The thioesterase PaaI, a bacterial enzyme that acts on hydroxyphenylacetyl-CoA, poses a mixed chemical problem at this site. Loops, strands and helical segments place nonpolar side chains beside polar backbone groups, and a binder that covers them must make up for the hydrogen bonds to water that it displaces. The binder here is a nanobody. Structures and outcomes alike are computed: each verdict comes from a prediction of the complex, with no assay behind it.

The target sequence is: MFAADEASQALGIKVLELKPGGALLEMTVSDTMVNGHGIAHGGFVFLLADTAFACACNYPGAVTVAASADITFVSPARIGEVLTARAVERHRYGRSGIYDVTVTCGERLVAEFRGNSRTLR

The starting nanobody is: EVQLVESGGGVVQPGGSLRLSCAASGFTFSSNYMYWYRQAAGIERELIASISTDGDTHYVDSVKGRFTISRDNSENTMYLQMNSLRAEDTGLYYCAKLKPDDILRVRNLLDLFYWGQGTLVTVSS

The two are predicted to dock like this:
């Protein structure tokens, strides 16, 4: 319920690098993203990682969808922090792809994400 | 103001060569990935090649081995050397760079880029 309405809003996610099989994205944690302790809700960190994954598997124009995704939250993201998400293609096999996304704040690891993609015909 | 100005297009016979240039201004060229796209009549622009800030390159399969992308950061210029040209290489060639827009507000990935005006390449006998 909540995620559908919030996903339609602009969150300031910027694309810094883009190539087939790879992407680098950036997002600053805003006051609308955090709980009462100033910690970003994990759904926003997931959305950043998922967006990076989507860029990496769809650019320059493939029709590729997520088959599954998994995230491990390693450390909290706090209001005002600039998060970077780097997506890399690990493997492709048939219509499937495996991608890793690492979300960091500077050198600090925030999350690790794995996406499995499926290219539609 | 970001400006990308392509040049070097022209008419050439199959098997011929051309060298395209993209003169860039209004941003820090050396810190930006740069892209060549082309658009044949009746189709959307398609990626041809890209080059990273460190000089790492990517080519689509249809041009690999025939085209070479390069950059000169001291002159803020990107190049595309096109060899062994074929009729299907005919099209309008665009220089591109990413712009800092929120990706969630973009309906088409091509809207993530600043574009030049394009330079026409015609391969015909």
């Amino acid at each position: 319920m909540f995620a559908a309405d919030e996903a339609s809003q602009a969150l300031g996610i910027k694309v810094l690098e883009l190539k087939p099989g790879g992407a680098l994205l950036e997002m600053t944690v805003s006051d609308t993203m955090v709980n009462g302790h100033g910690i970003a809700h994990g759904g926003f960190v997931f959305l950043l990682a998922d967006t990076a994954f989507a860029c990496a598997c769809n650019y320059p124009g493939a029709v590729t969808v997520a088959a599954s995704a998994d995230i491990t939250f390693v450390s909290p993201a706090r209001i005002g922090e600039v998060l970077t998400a780097r997506a890399v293609e690990r493997h492709r096999y048939g219509r499937s792809g495996i991608y890793d996304v690492t979300v960091t704040c500077g050198e600090r690891l925030v999350a690790e994400f794995r996406g499995n993609s499926r290219t539609l015909r | 103001e970001v400006q990308l100005v392509e040049s070097g297009g022209g008419v050439v016979q199959p098997g011929g060569s051309l060298r395209l240039s993209c003169a860039a201004s209004g941003f820090t060229f050396s810190s930006n990935y740069m892209y060549w796209y082309r658009q044949a009549a009746g189709i959307e622009r398609e990626l041809i090649a890209s080059i990273s800030t460190d000089g790492d390159t990517h080519y689509v399969d249809s041009v690999k081995g025939r085209f070479t992308i390069s950059r000169d950061n001291s002159e803020n210029t990107m190049y595309l050397q096109m060899n062994s040209l074929r009729a299907e290489d005919t099209g309008l060639y665009y220089c591109a760079k990413l712009k800092p827009d929120d990706i969630l507000r973009v309906r088409n990935l091509l809207d993530l880029f600043y574009w030049g005006q394009g330079t026409l390449v015609t391969v015909s006998s």

Residues are numbered sequentially along each chain, not by an antibody scheme. The nanobody's CDR3 loop lies against target residues from Leu11 to Leu18 and also reaches Thr51 and Tyr59. CDR1 meets the target's Glu17 and Leu18, while CDR2 and the framework together cover its Pro20, Tyr59 and Pro60. Each variant is made from and compared with the template, the best design so far, which is initially the starting nanobody.

## Alanine at 109

The first variant has alanine in place of Leu109, a CDR3 residue that rests against the target's Tyr59. Predicted binding is much weaker, and no reliable pose emerges. A methyl group is probably too short to cover the aromatic ring as leucine does. The template keeps leucine.

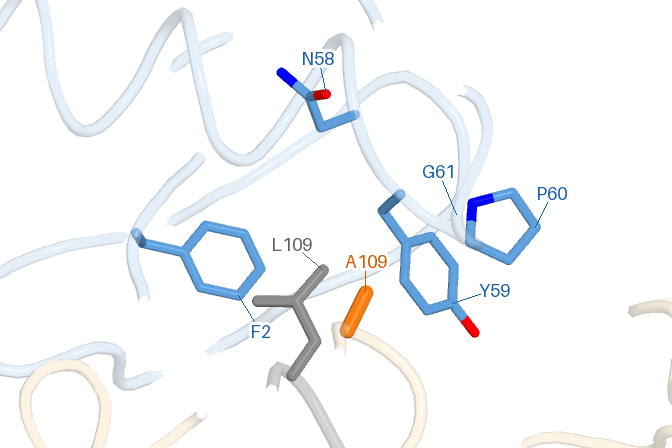
Alanine in place of Leu109 near target Asn58, Tyr59 and Pro60, with the old side chain gray, the new one orange and target residues blue. Throughout, dashed lines are the polar contacts of just the one model drawn; the description keeps to bonds found in a majority of the models.

## Phenylalanine at 112

This edit puts phenylalanine in place of Leu112, which only grazes the target's Val15 and Leu18 from CDR3. The change is computed to be strongly unfavorable and is dropped. The nanobody cannot be placed with confidence, and the slight original contacts do not explain why. The ring may crowd the interface or disturb the loop.

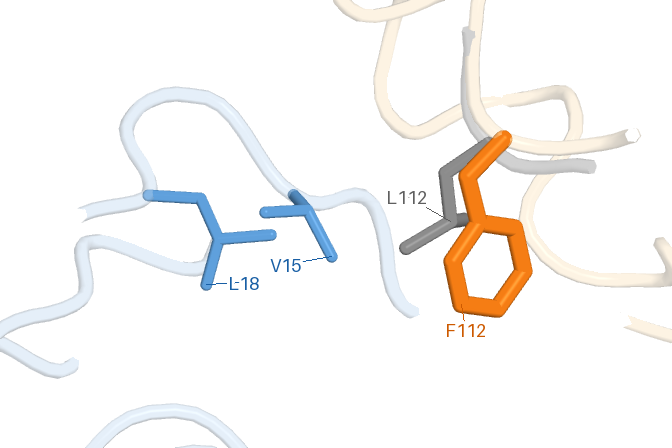
Phenylalanine in place of Leu112, laid onto the template's pose beside target Val15 and Leu18.

## Arginine at 102

Next comes arginine in place of Asp102. This CDR3 aspartate hydrogen-bonds to the backbone of the target's Leu11, Gly12 and Ile13, and lies against Gly12. Predicted affinity is far lower, so aspartate stays. The variant has no dependable pose, but a long, positive hydrogen-bond donor seems a poor substitute for a short, negative acceptor.

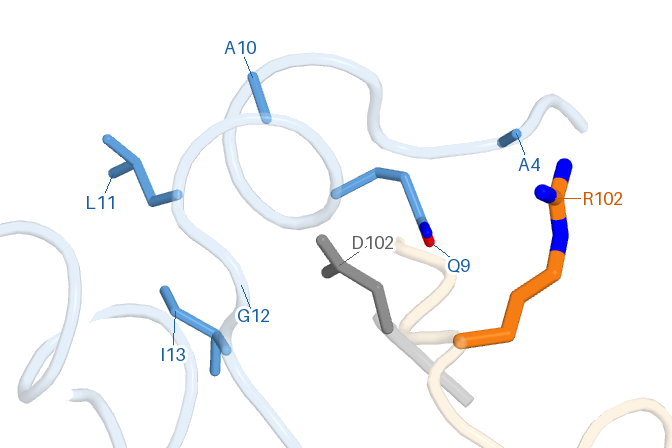
Arginine in place of Asp102, with target Ala4 and Gln9 through Ile13.

## Arginine at 35

In CDR1, arginine is tried in place of Tyr35, which hydrogen-bonds to the backbone of the target's Leu18. The variant is predicted to bind far more weakly and is set aside. Its contacts are too uncertain to read. Arginine can also form hydrogen bonds, but it may lack the rigidity to position one here, and its charge would be costly to bury.

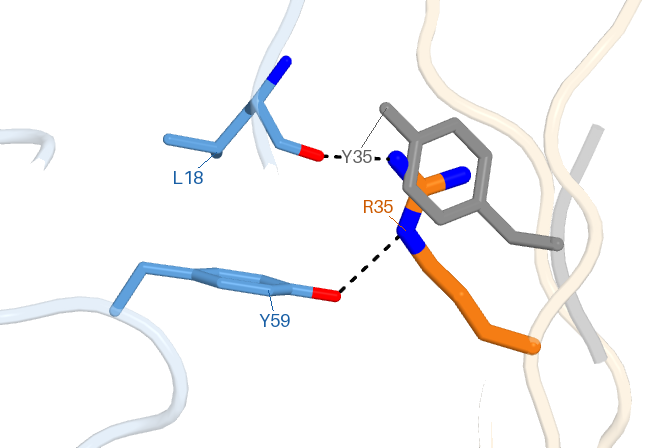
Arginine in place of Tyr35, with target Leu18 and Tyr59.

## Glutamate at 102

Glutamate in place of Asp102 keeps the charge and adds one methylene to the residue that bonds to the target backbone from Leu11 to Ile13. Predicted binding is much weaker, and the template is unchanged. No convincing complex is found. Charge alone appears insufficient, perhaps because the carboxylate must sit at a particular distance from the binder's own backbone.

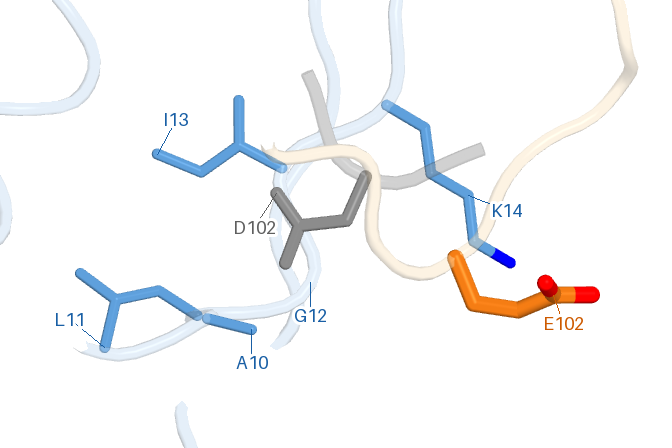
Glutamate in place of Asp102, overlaid on the template's pose with target Ala10 through Lys14.

## Alanine at 104

This variant carries alanine in place of Leu104, a CDR3 side chain in contact with the target's Leu11 and Ile13. Predicted affinity is lower, and leucine is retained. The alanine touches the target's Ser8 and Gln9 instead. Exchanging two nonpolar partners for polar ones, with a smaller side chain, probably buries less hydrophobic surface.

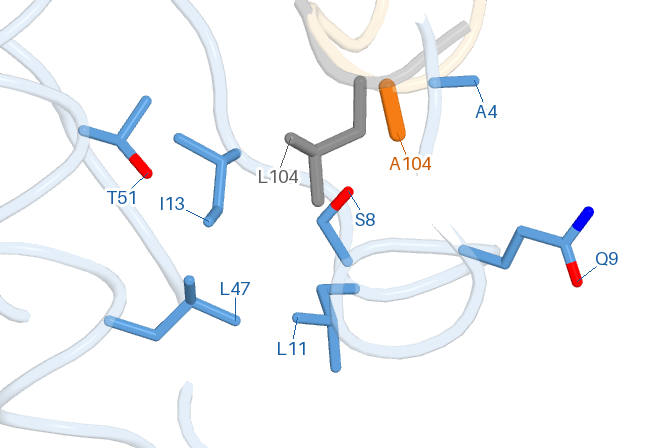
Alanine in place of Leu104, with target residues including Ser8, Gln9, Leu11 and Ile13.

## Alanine at 98

Near the start of CDR3, alanine goes in place of Leu98, which lies across the target's strand residues Val15, Glu17 and Leu18. The edit is computed to be highly unfavorable and is not kept. With no trustworthy pose to inspect, a plausible explanation is that removing three carbons leaves a gap over the strand.

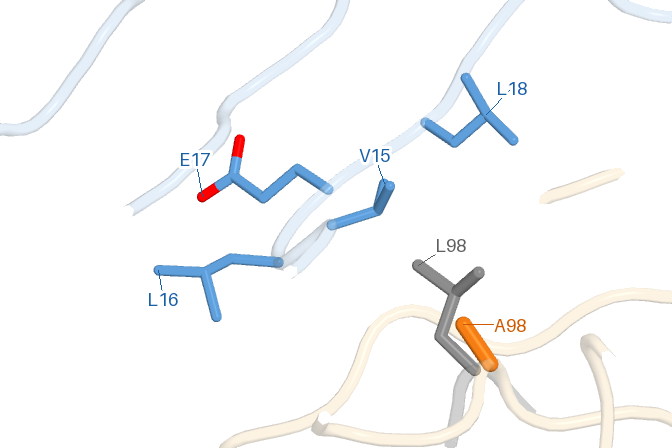
Alanine in place of Leu98, laid onto the template's pose with target Val15 through Leu18.

## Tyrosine at 109

Tyrosine in place of Leu109 brings an aromatic ring to the position facing the target's Tyr59. Predicted binding is stronger, and this variant becomes the template. The new side chain touches the target's Asn58 as well as Tyr59, although the binder's framework Tyr37 stops packing against Tyr59. The wider reach of the ring probably outweighs that loss, consistent with the poor result for alanine here.

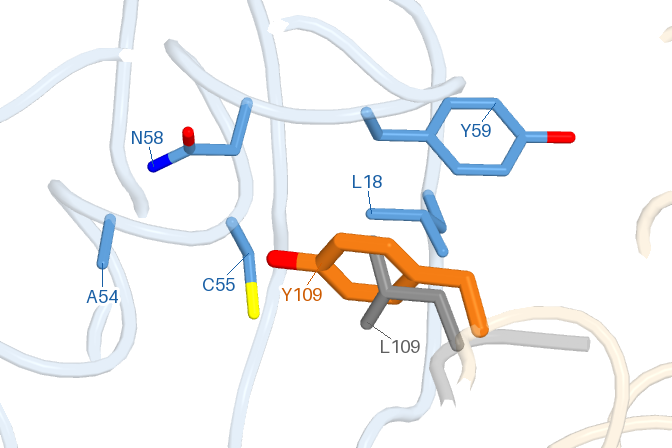
Tyrosine in place of Leu109, with target Leu18, Ala54, Cys55, Asn58 and Tyr59.

## Asparagine at 102

Asparagine in place of Asp102 preserves size while removing charge. In the current template, the aspartate contacts the target's Ala10 and Gly12 and hydrogen-bonds to the backbone of Leu11 and Gly12. The variant is predicted to bind much more weakly, so aspartate remains.

The pose shifts, and asparagine keeps only the contact with Gly12, without the hydrogen bonds. The binder's Leu98 also loses target Val15, and its Arg105 loses target Ala10. Together with the arginine and glutamate results, this suggests that the site needs both a negative charge and a short reach, as would suit a carboxylate accepting bonds from backbone NH groups.

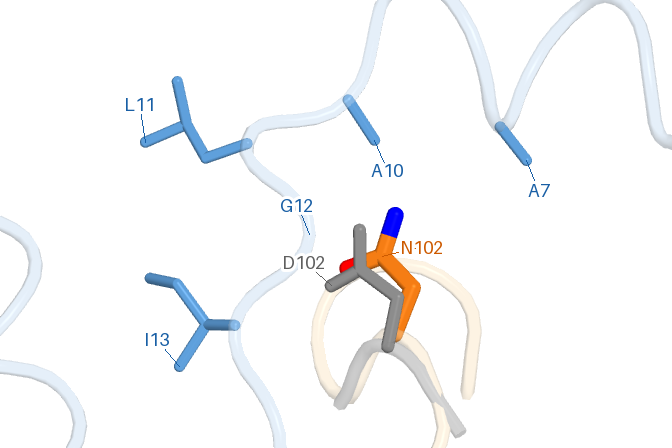
Asparagine in place of Asp102, with target Ala7 and Ala10 through Ile13.

## Aspartate at 105

Aspartate in place of Arg105 reverses the charge of a CDR3 residue that leans on the target's Ala10. Predicted affinity is far lower, and the edit is discarded. The binding geometry becomes uncertain, which one contact with alanine hardly explains. A further negative charge near the binder's Asp101 and Asp102 might unsettle the loop.

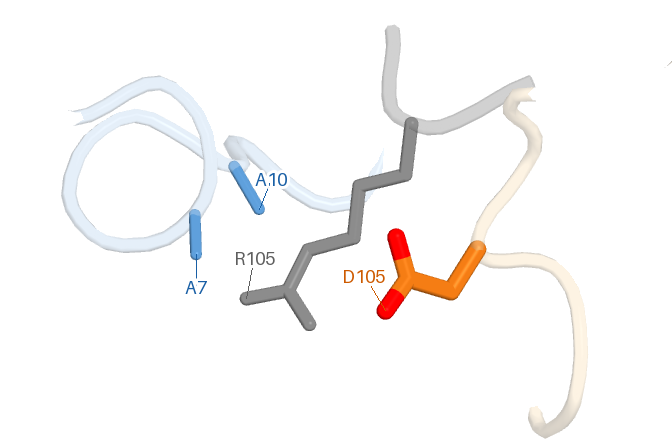
Aspartate in place of Arg105, overlaid on the template's pose with target Ala7 and Ala10.

## Glutamate at 101

Here glutamate stands in place of Asp101, a CDR3 residue that just brushes the target's Ile13 and Lys14. Predicted binding is essentially unchanged, and the template stays as it is. Glutamate makes the same marginal contacts, so the extra methylene seems to be accommodated without adding anything.

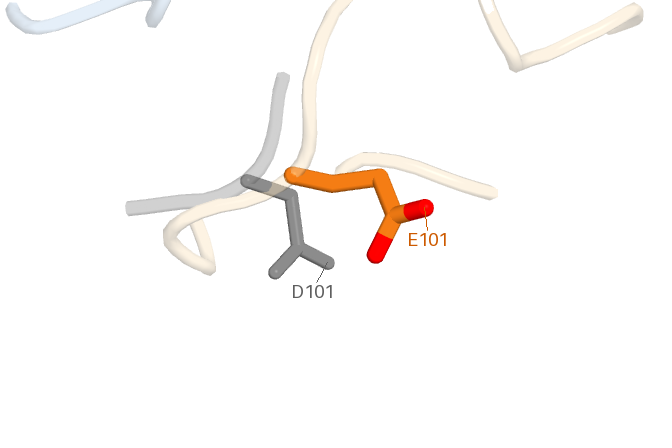
Glutamate in place of Asp101, with no target residue close enough to be drawn.

## Tryptophan at 101

Tryptophan in place of Asp101 puts a large, neutral ring system at the same position, on the fringe of the target's Ile13 and Lys14. This edit is computed to be very unfavorable and is not carried forward. The prediction settles on no clear pose, and aspartate's faint contacts offer little explanation. Since glutamate is tolerated, either the bulk or the loss of charge may be responsible.

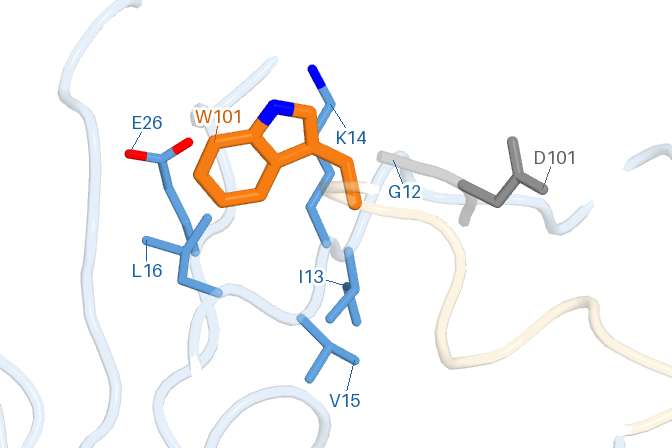
Tryptophan in place of Asp101, laid onto the template's pose with target Gly12 through Leu16 and Glu26.

## Phenylalanine at 109

Phenylalanine in place of Tyr109 removes the hydroxyl from the ring that contacts the target's Asn58 and Tyr59. Predicted affinity is higher, making this variant the new template. The ring keeps both partners and gains the target's Met1, Phe2, Leu18, Cys55 and Pro60. These surroundings are largely nonpolar, so a ring with no hydroxyl to satisfy probably settles among them more easily, while filling more space than leucine or alanine.

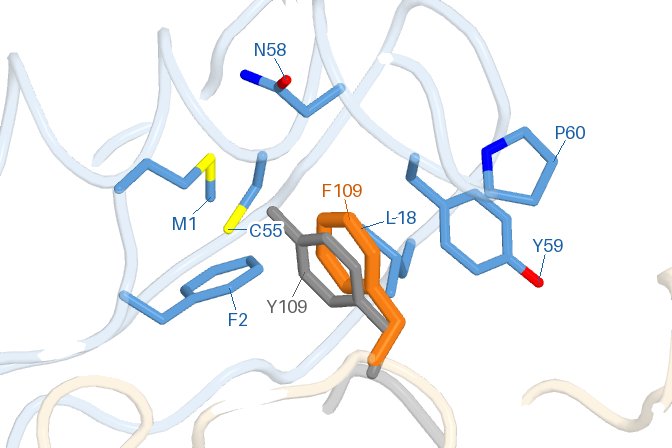
Phenylalanine in place of Tyr109, with target Met1, Phe2, Leu18, Cys55, Asn58, Tyr59 and Pro60.

## Valine at 102

Valine in place of Asp102 sets a branched hydrocarbon where the template touches the target's Ala10 and bonds to the backbone of Leu11 and Gly12. Predicted binding is much weaker, and aspartate is kept. No pose is well supported. Valine's side chain cannot form hydrogen bonds, so it would probably leave those backbone groups without a partner.

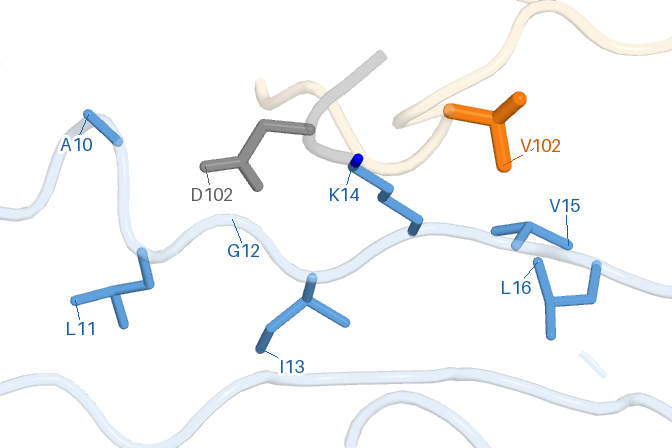
Valine in place of Asp102, overlaid on the template's pose with target Ala10 through Leu16.

## Threonine at 103

This variant has threonine in place of Ile103. The CDR3 isoleucine nestles among the target's Phe2, Ile13, Val15, Thr51 and Cys55, and shares a backbone-to-backbone hydrogen bond with Ile13. The nanobody is predicted to bind far more weakly, so isoleucine stays. The new contacts cannot be assigned reliably. Threonine is also branched, but it is smaller and would bring a hydroxyl into a mostly nonpolar pocket, a likely cause of the loss.

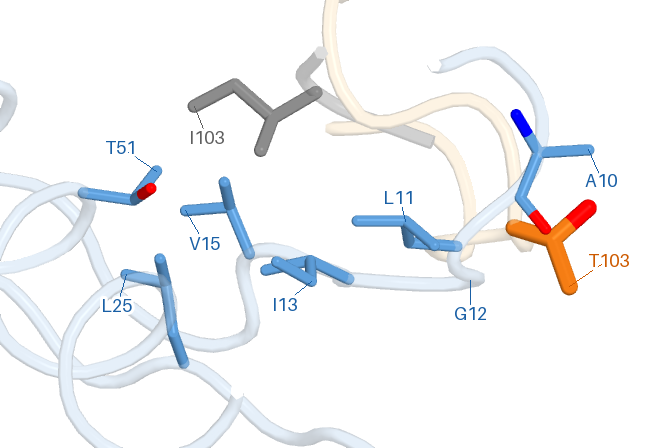
Threonine in place of Ile103, laid onto the template's pose with target residues including Ile13, Val15, Leu25 and Thr51.

## What the target asks of a binder

The best design overall is: EVQLVESGGGVVQPGGSLRLSCAASGFTFSSNYMYWYRQAAGIERELIASISTDGDTHYVDSVKGRFTISRDNSENTMYLQMNSLRAEDTGLYYCAKLKPDDILRVRNFLDLFYWGQGTLVTVSS

It differs from the start only by phenylalanine in place of Leu109, reached by way of tyrosine. Its predicted binding is much stronger than that of the starting nanobody, although confidence in the modelled interface is moderate.

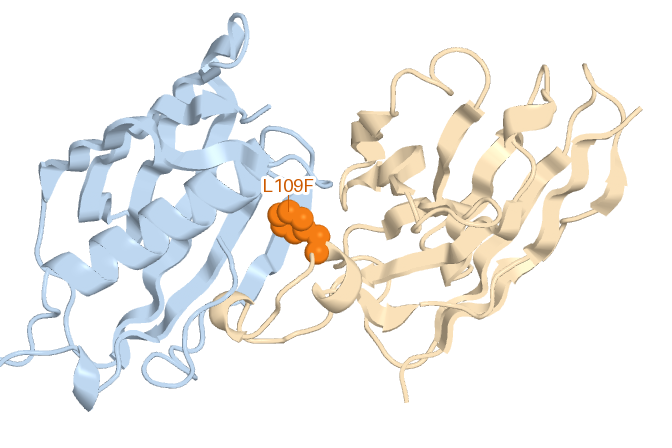
The whole final complex, with the target pale blue, the binder pale orange and its one changed side chain, Phe109, as orange spheres.

The predictions favor a CDR3 that combines a precise polar contact with hydrophobic packing. On the binder, position 102 calls for aspartate against the target's loop backbone, with arginine, glutamate, asparagine and valine all faring far worse. Position 109 does best with phenylalanine among the residues tried. Isoleucine at 103 and leucines at 98 and 104 supply further nonpolar bulk, and Tyr35 in CDR1 adds a hydrogen bond to the target backbone. The binder's Tyr33, Tyr37, Leu47, His58 and Phe113 also make contact, but their preferences are untested.

The predictions argue against trimming the packing leucines to alanine, making position 103 polar or putting arginine at 35. Lightly engaged binder positions need care too: 101 accepts either acidic residue but not tryptophan, 105 prefers arginine to aspartate, and 112 prefers leucine to phenylalanine.